The target is a putative acetyltransferase from Bdellovibrio.

Target sequence: MKVENRLNDKFVLAIPGAGEGVLSYRRGRNNALDLYSTVVPEAARGQNLGDKLVRAALDFAKQEGVKVIPTCPYVAHWFSKHPEESGMLL

Starting minibinder sequence: MNAFERFVEEFIELLERILEEVRSEEDYDIREAELIESYLDVLEDMKASGSDETDRRFMKWLIEHMRRSLSREVREMLEEFFRRALQ

Predicted structure:
């Protein structure tokens, strides 16, 4: 499964049998990716599928040379568990 | 199962009931429903990972985020839960 980046809108992951996971974003201060909403289908909760969404956003931010803003609680929690990526935070 | 893990499971159950109630309105607040789903996603990840010390510290951040971000109606549903958990 591959995360699709619908540019300047959202990262989307199709989850077989469970719908789509979505990480919505917008540009914020310093052209950072403001990651403001994460929705994972109830059937897929607890399976760390949001990790794929966050990592895709980080890969894109690294390619663009910009930081991210962890506005979404899921993303904020993800960073609390992955301090090695804290350099990507604005 | 320790006390924090049971608290996380009870929190999940409460938020699931609140989400269902929010969605029962024909013109429900989609953004608030998505926010509640985000809280559920966090709590489910805590449960799946077995919850660690980082999660205990993050719980305070999460509750404060709820207090700032949820509608008054939804916050009132959560206040009784917090009150009972402190007894």
């Amino acid at each position: 499964m591959k995360v699709e980046n619908r540019l300047n809108d959202k990262f989307v992951l199709a989850i077989p049998g469970a719908g789509e996971g979505v990480l919505s974003y917008r540009r914020g201060r310093n052209n950072a990716l403001d990651l403001y909403s994460t929705v994972v289908p109830e059937a897929a909760r607890g399976q760390n599928l949001g990790d794929k969404l966050v990592r895709a956003a980080l890969d894109f931010a690294k390619q663009e040379g910009v930081k991210v803003i962890p506005t979404c609680p899921y993303v904020a929690h993800w960073f609390s568990k992955h301090p090695e990526e804290s350099g990507m935070l604005l | 199962m320790n006390a924090f893990e049971r608290f996380v499971e009870e929190f999940i159950e409460l938020l699931e009931r609140i989400l269902e109630e929010v969605r029962s309105e024909e013109d429900y607040d989609i953004r608030e429903a998505e926010l509640i789903e985000s809280y559920l996603d966090v709590l489910e990840d805590m449960k799946a990972s077995g919850s660690d010390e980082t999660d205990r510290r993050f719980m305070k951040w999460l509750i404060e985020h709820m207090r700032r971000s949820l509608s008054r109606e939804v916050r009132e549903m959560l206040e009784e839960f917090f009150r009972r958990a402190l007894q």

Every structure and binding effect described here is inferred by computation, not measured.

## Round 1

What do p.Glu37His, p.Phe58Ala and p.Leu62Arg do together to the starting binder, the first reference?

The variant scores far below it and is dropped. In the reference, binder Glu37 forms a salt bridge with target Arg45, Phe58 lies against target Ala76, His77 and Ser80, and Leu62 grazes target Pro73. The variant cannot be placed reliably on the target, and no single edit can be blamed.

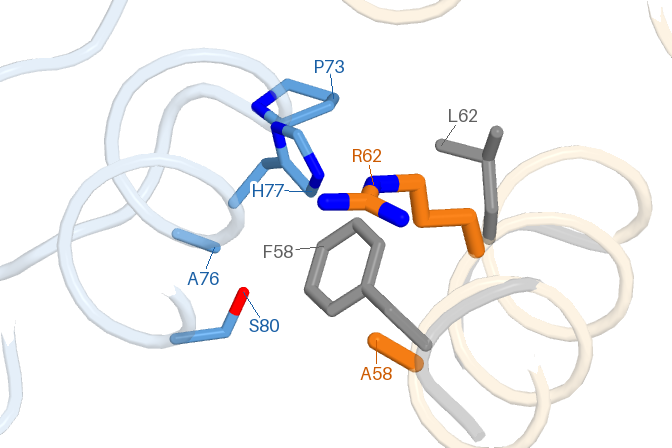
Edits p.Phe58Ala and p.Leu62Arg are overlaid on the reference pose, with old side chains gray, new ones orange, and target Pro73, Ala76, His77 and Ser80 blue. Dashes in these pictures mark polar contacts in a single prediction; a bond that most other predictions lack is treated as absent in the text.

## Round 2

How does p.Glu37Gln fare alone?

It scores about level with the reference, which stays. Neutral glutamine gives up the salt bridge and only brushes target Arg45, and binder Leu40 loses that arginine too. The charge at position 37 appears dispensable.

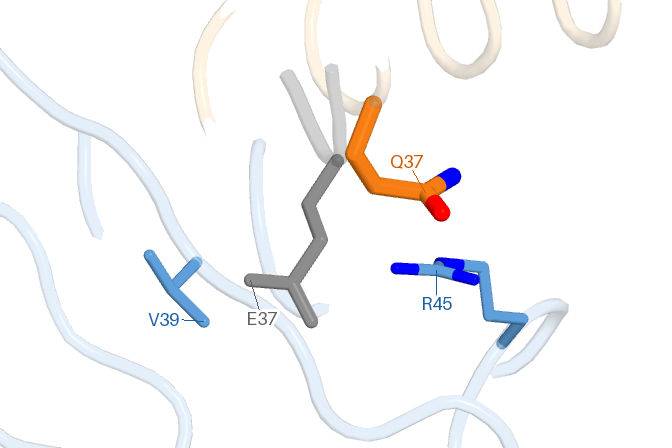
Edit p.Glu37Gln is shown beside target Val39 and Arg45.

## Round 3

What follows from p.Val42Ala, in the binder's second helix?

It is predicted to impair binding severely and is not kept. Valine nestles against target Pro73, Tyr74 and His77, while the alanine variant has no dependable modelled position. This version of the binder may rely on that nonpolar packing.

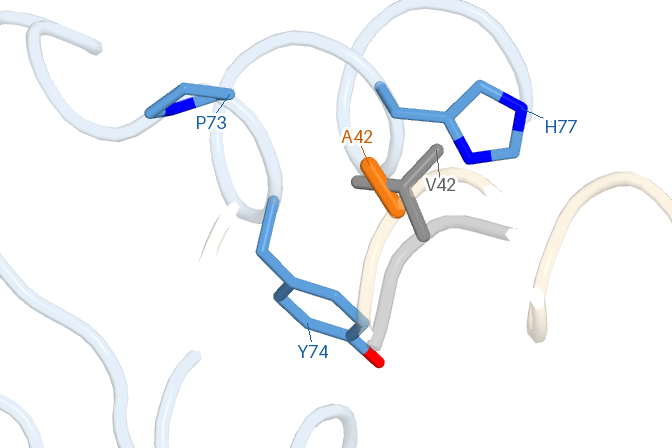
Edit p.Val42Ala appears with target Pro73, Tyr74 and His77.

## Round 4

And p.Asp55Tyr, in the third helix?

This variant scores far below the reference and is discarded. Aspartate makes a hydrogen bond to target His77 and a salt bridge to target Lys81. A bulky, neutral ring probably cannot replace those links, though the modelled complex is too uncertain to show it.

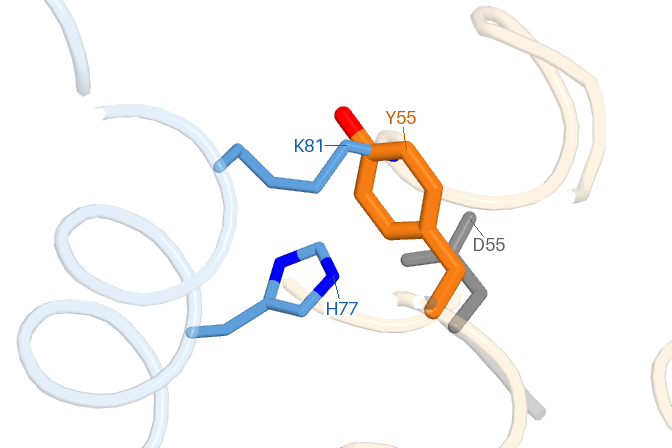
Edit p.Asp55Tyr is overlaid on the reference pose near target His77 and Lys81.

## Round 5

What happens when p.Leu40Trp, p.Asp52Glu and p.Phe58Tyr are combined?

They are predicted to impair binding greatly, so the reference stands. The original leucine rests on target Arg45, the aspartate pairs with target Lys81, and the phenylalanine covers the target helix around His77. All three side chains grow, but with no trustworthy complex their effects cannot be separated.

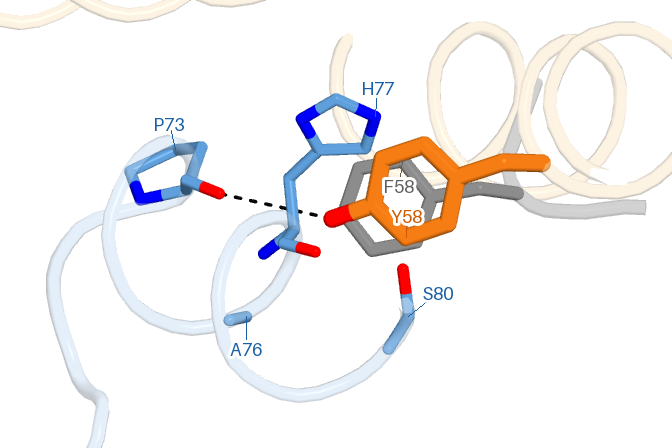
Edit p.Phe58Tyr is drawn with target Pro73, Ala76, His77 and Ser80.

## Round 6

What comes of removing a second-helix side chain with p.Asp41Gly?

The design scores far above the reference and replaces it. Aspartate has a salt bridge to target Arg45 and presses against target Tyr74, whereas glycine hardly reaches Tyr74. Lost contacts do not explain a gain, and glycine usually destabilizes helices. One possibility is that the freed space lets the helix settle better against the target.

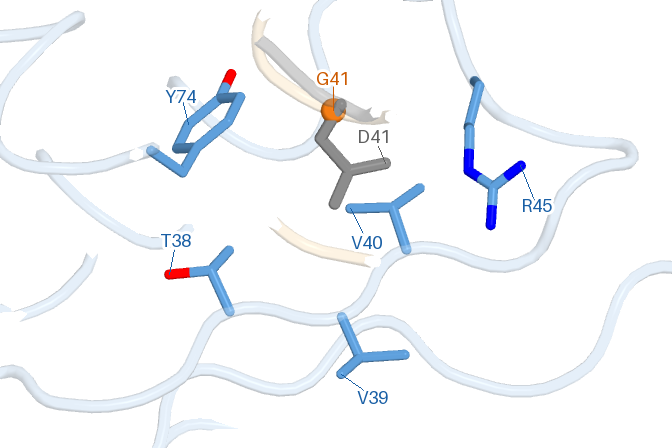
Edit p.Asp41Gly sits among target Thr38, Val39, Val40, Arg45 and Tyr74.

## Round 7

With Gly41 carried forward, what does p.Asp52Glu do in a binder loop?

It scores below the reference and is left behind. Aspartate forms a salt bridge with target Lys81, but glutamate finds no lasting partner, although binder Ser49 gains a hydrogen bond to that lysine. Since the charge is unchanged, side-chain length seems to matter.

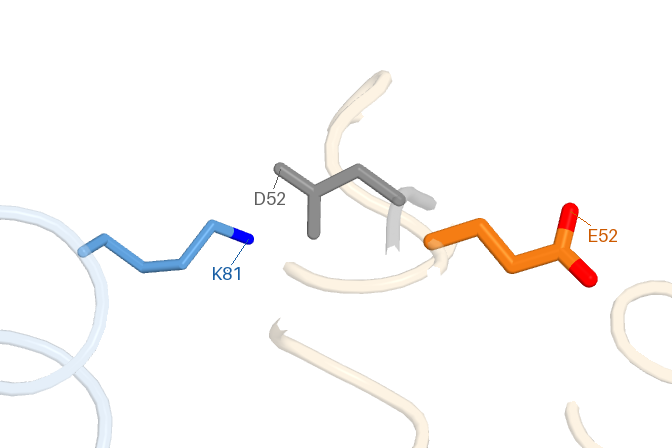
Edit p.Asp52Glu is shown with target Lys81.

## Round 8

How does the binder respond to p.Gly41Trp?

The edit is predicted to impair binding sharply, and glycine stays. Where glycine only skims target Tyr74, tryptophan touches target Thr38, Val40, Arg45, Gly50 and Tyr74. Meanwhile binder Glu34 loses target Val39, and binder Leu40 loses target Arg45. The ring may act as a wedge, making its own contacts at its neighbours' expense.

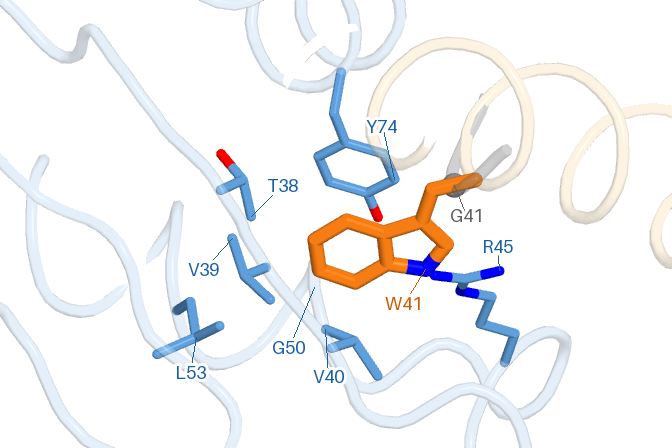
Edit p.Gly41Trp appears with target Thr38, Val39, Val40, Arg45, Gly50, Leu53 and Tyr74.

## Round 9

What about shortening an acidic side chain with p.Glu37Asp?

Predicted binding is essentially unchanged, and the reference holds. Glutamate here leans on target Val39 and pairs with target Arg45. Aspartate keeps only the salt bridge, suggesting that this Val39 contact is not essential.

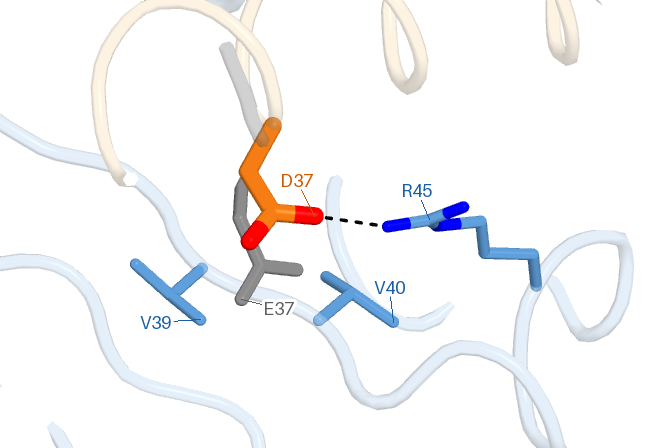
Edit p.Glu37Asp is drawn near target Val39, Val40 and Arg45.

## Round 10

Where do p.Glu37Tyr, p.Tyr39Met and p.Trp61Tyr leave the design?

It scores on a par with the reference and is not adopted. Binder Tyr37 keeps target Val39 but lacks the Arg45 salt bridge. Binder Met39 and Tyr61 both give up packing against target Pro73, though Tyr61 still meets target Ala76. A new hydrogen bond from binder Ser38 to the backbone of target Thr38 may offset these losses.

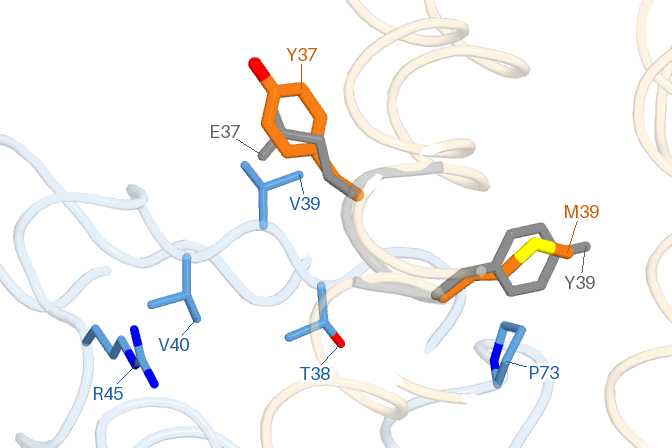
Edits p.Glu37Tyr and p.Tyr39Met appear with target Thr38, Val39, Val40, Arg45 and Pro73.

## Round 11

What is the effect of p.Ser38His, in the second helix?

The variant scores far below the reference and is set aside. Serine lightly touches target Thr38, Cys72, Pro73 and Tyr74. Histidine hydrogen-bonds to target Ser37 and presses on Cys72 and Pro73, but binder Glu34, Leu35 and Leu40 all lose packing contacts. The larger side chain probably shifts the helix.

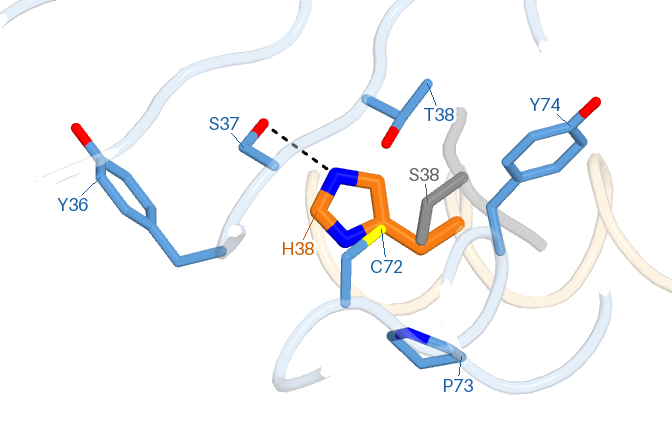
Edit p.Ser38His sits among target Tyr36, Ser37, Thr38, Cys72, Pro73 and Tyr74.

## Round 12

Further along that helix, how does p.Asp45Met do?

It is predicted to impair binding heavily, so aspartate remains. Methionine still lies against target Tyr74 and also reaches target Gly46, but aspartate's hydrogen bond to Tyr74 is gone. Extra nonpolar contact seems a poor substitute for that bond.

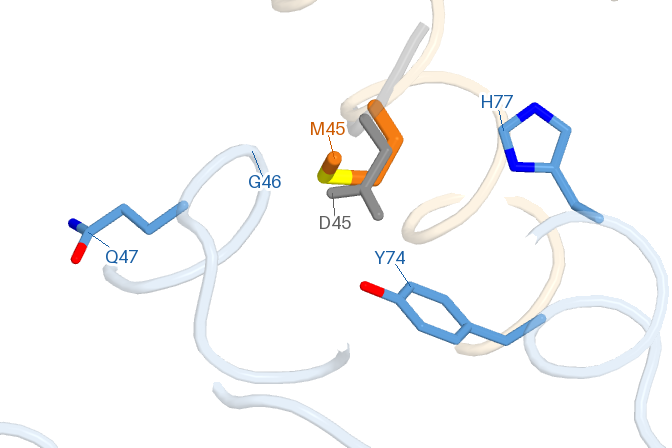
Edit p.Asp45Met is shown with target Gly46, Gln47, Tyr74 and His77.

## Round 13

What results from p.Leu40Trp, p.Asp55Arg and p.Trp61Phe together?

They score far below the reference, and none is retained. The original residues meet target Arg45, His77 with Lys81, and Pro73 with Ala76, respectively. No convincing complex emerges for the variant. Binder Arg55 could repel target Lys81, but the other edits may also contribute.

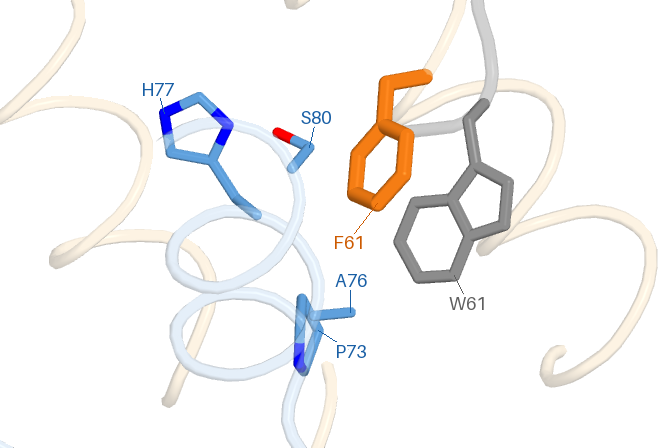
Edit p.Trp61Phe is drawn beside target Pro73, Ala76, His77 and Ser80.

## Round 14

How do p.Glu37Gln, p.Ser38Asn and p.Leu40Glu work out?

The set is predicted to impair binding greatly and is dropped. Binder Gln37 keeps only faint contact with target Val39 and Arg45, while Glu40 adds a salt bridge to the arginine that leucine simply rests on. Binder Asn38 goes beyond serine's light touch, hydrogen-bonding to the backbone of target Thr38. These new bonds do not explain the result; crowding at position 38 would fit round 11, but is not isolated here.

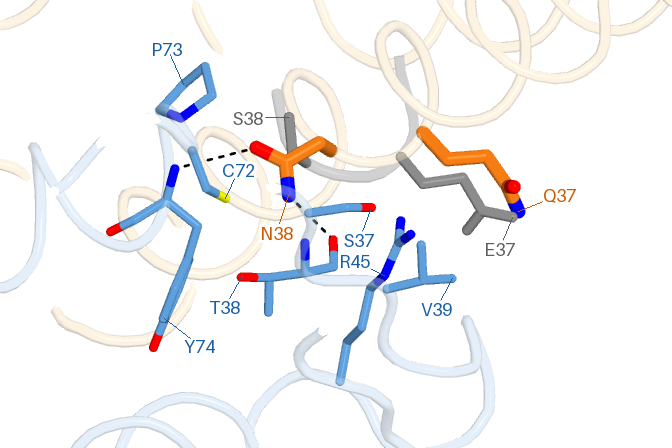
Edits p.Ser38Asn and p.Glu37Gln appear with target Ser37, Thr38, Val39, Arg45, Cys72, Pro73 and Tyr74.

## Round 15

What do p.Leu40Phe, p.Val42Met and p.Asp52Glu bring?

The variant scores far below the reference, which is retained. The edits alter residues that meet target Arg45, the Pro73, Tyr74 and His77 patch, and Lys81, and the new contacts cannot be modelled reliably. The loop edit is unfavorable alone in round 7, and the bulkier side chains at 40 and 42 may add to the cost.

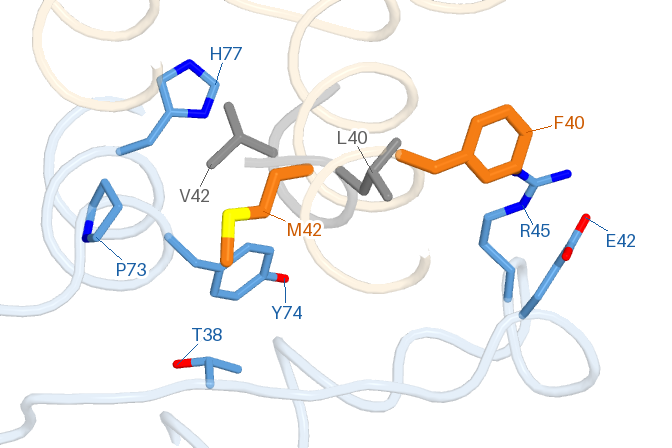
Edits p.Val42Met and p.Leu40Phe are shown with target Thr38, Glu42, Arg45, Pro73, Tyr74 and His77.

## Round 16

How does the combination of p.Glu16Lys, p.Glu37Gln and p.Val42Ala compare?

It scores above the reference and takes its place. In the binder's first helix, Lys16 turns a like-charge approach to target Glu42 into a salt bridge. Binder Gln37 stays on target Val39 and trades its Arg45 salt bridge for a hydrogen bond. Binder Ala42 keeps target His77 but loses Pro73 and Tyr74.

The charge reversal is a plausible source of the gain, though it is never tested alone. Alanine's very different showing in round 3 suggests that its effect depends on context, perhaps on the neighbouring Gly41.

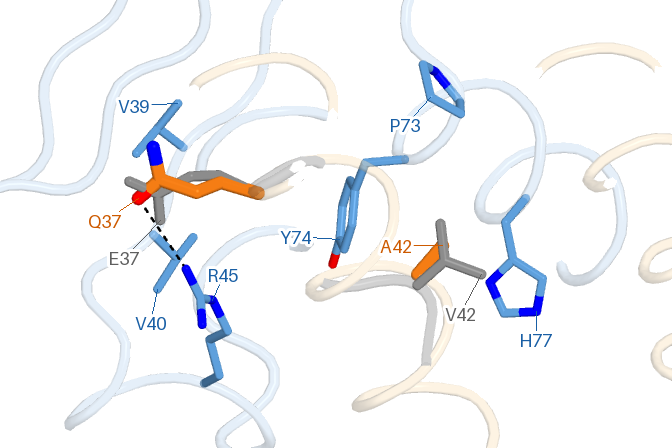
Edits p.Glu37Gln and p.Val42Ala appear with target Val39, Val40, Arg45, Pro73, Tyr74 and His77.

## The final design

Which design comes out best?

The round 16 binder does, carrying p.Glu16Lys, p.Glu37Gln, p.Asp41Gly and p.Val42Ala. It scores far above the start, and its interface is predicted with confidence.

Final sequence: MNAFERFVEEFIELLKRILEEVRSEEDYDIREAELIQSYLGALEDMKASGSDETDRRFMKWLIEHMRRSLSREVREMLEEFFRRALQ

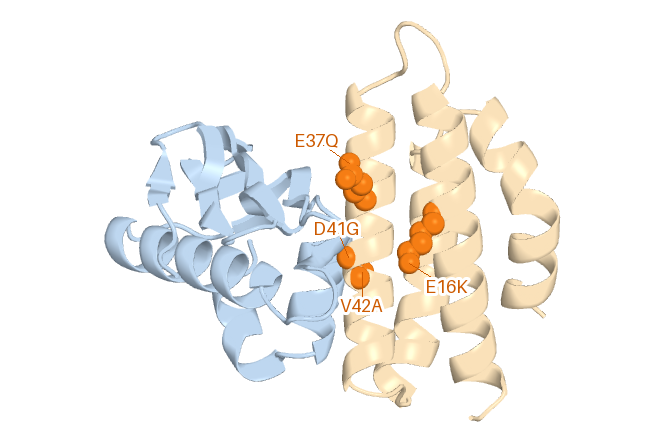
The whole final complex has the target in pale blue, the binder in pale orange, and side chains that differ from the start as orange spheres.

What does this target want from a binder?

The predictions favor short acidic side chains at three binder positions: Asp45 for target Tyr74, Asp52 for target Lys81, and Asp55 for target His77 and Lys81. Around them, binder Leu35, Tyr39, Met46, Phe58, Trp61 and His65 cover target Pro73, Ala76 and His77 with largely nonpolar or aromatic surface. Lysine at binder position 16 complements target Glu42, although its separate benefit is uncertain.

They also favor small residues where the second helix runs close to the target: glycine at 41 above all, serine at 38, and valine or, in the final context, alanine at 42. Binder position 37 tolerates several side chains, while Leu40, against target Arg45, is replaced only in combinations that score poorly. On these predictions, avoid bulk at 38 and 41, a longer acid at 52, and loss of the aspartates at 45 and 55, even when a replacement offers more contacts.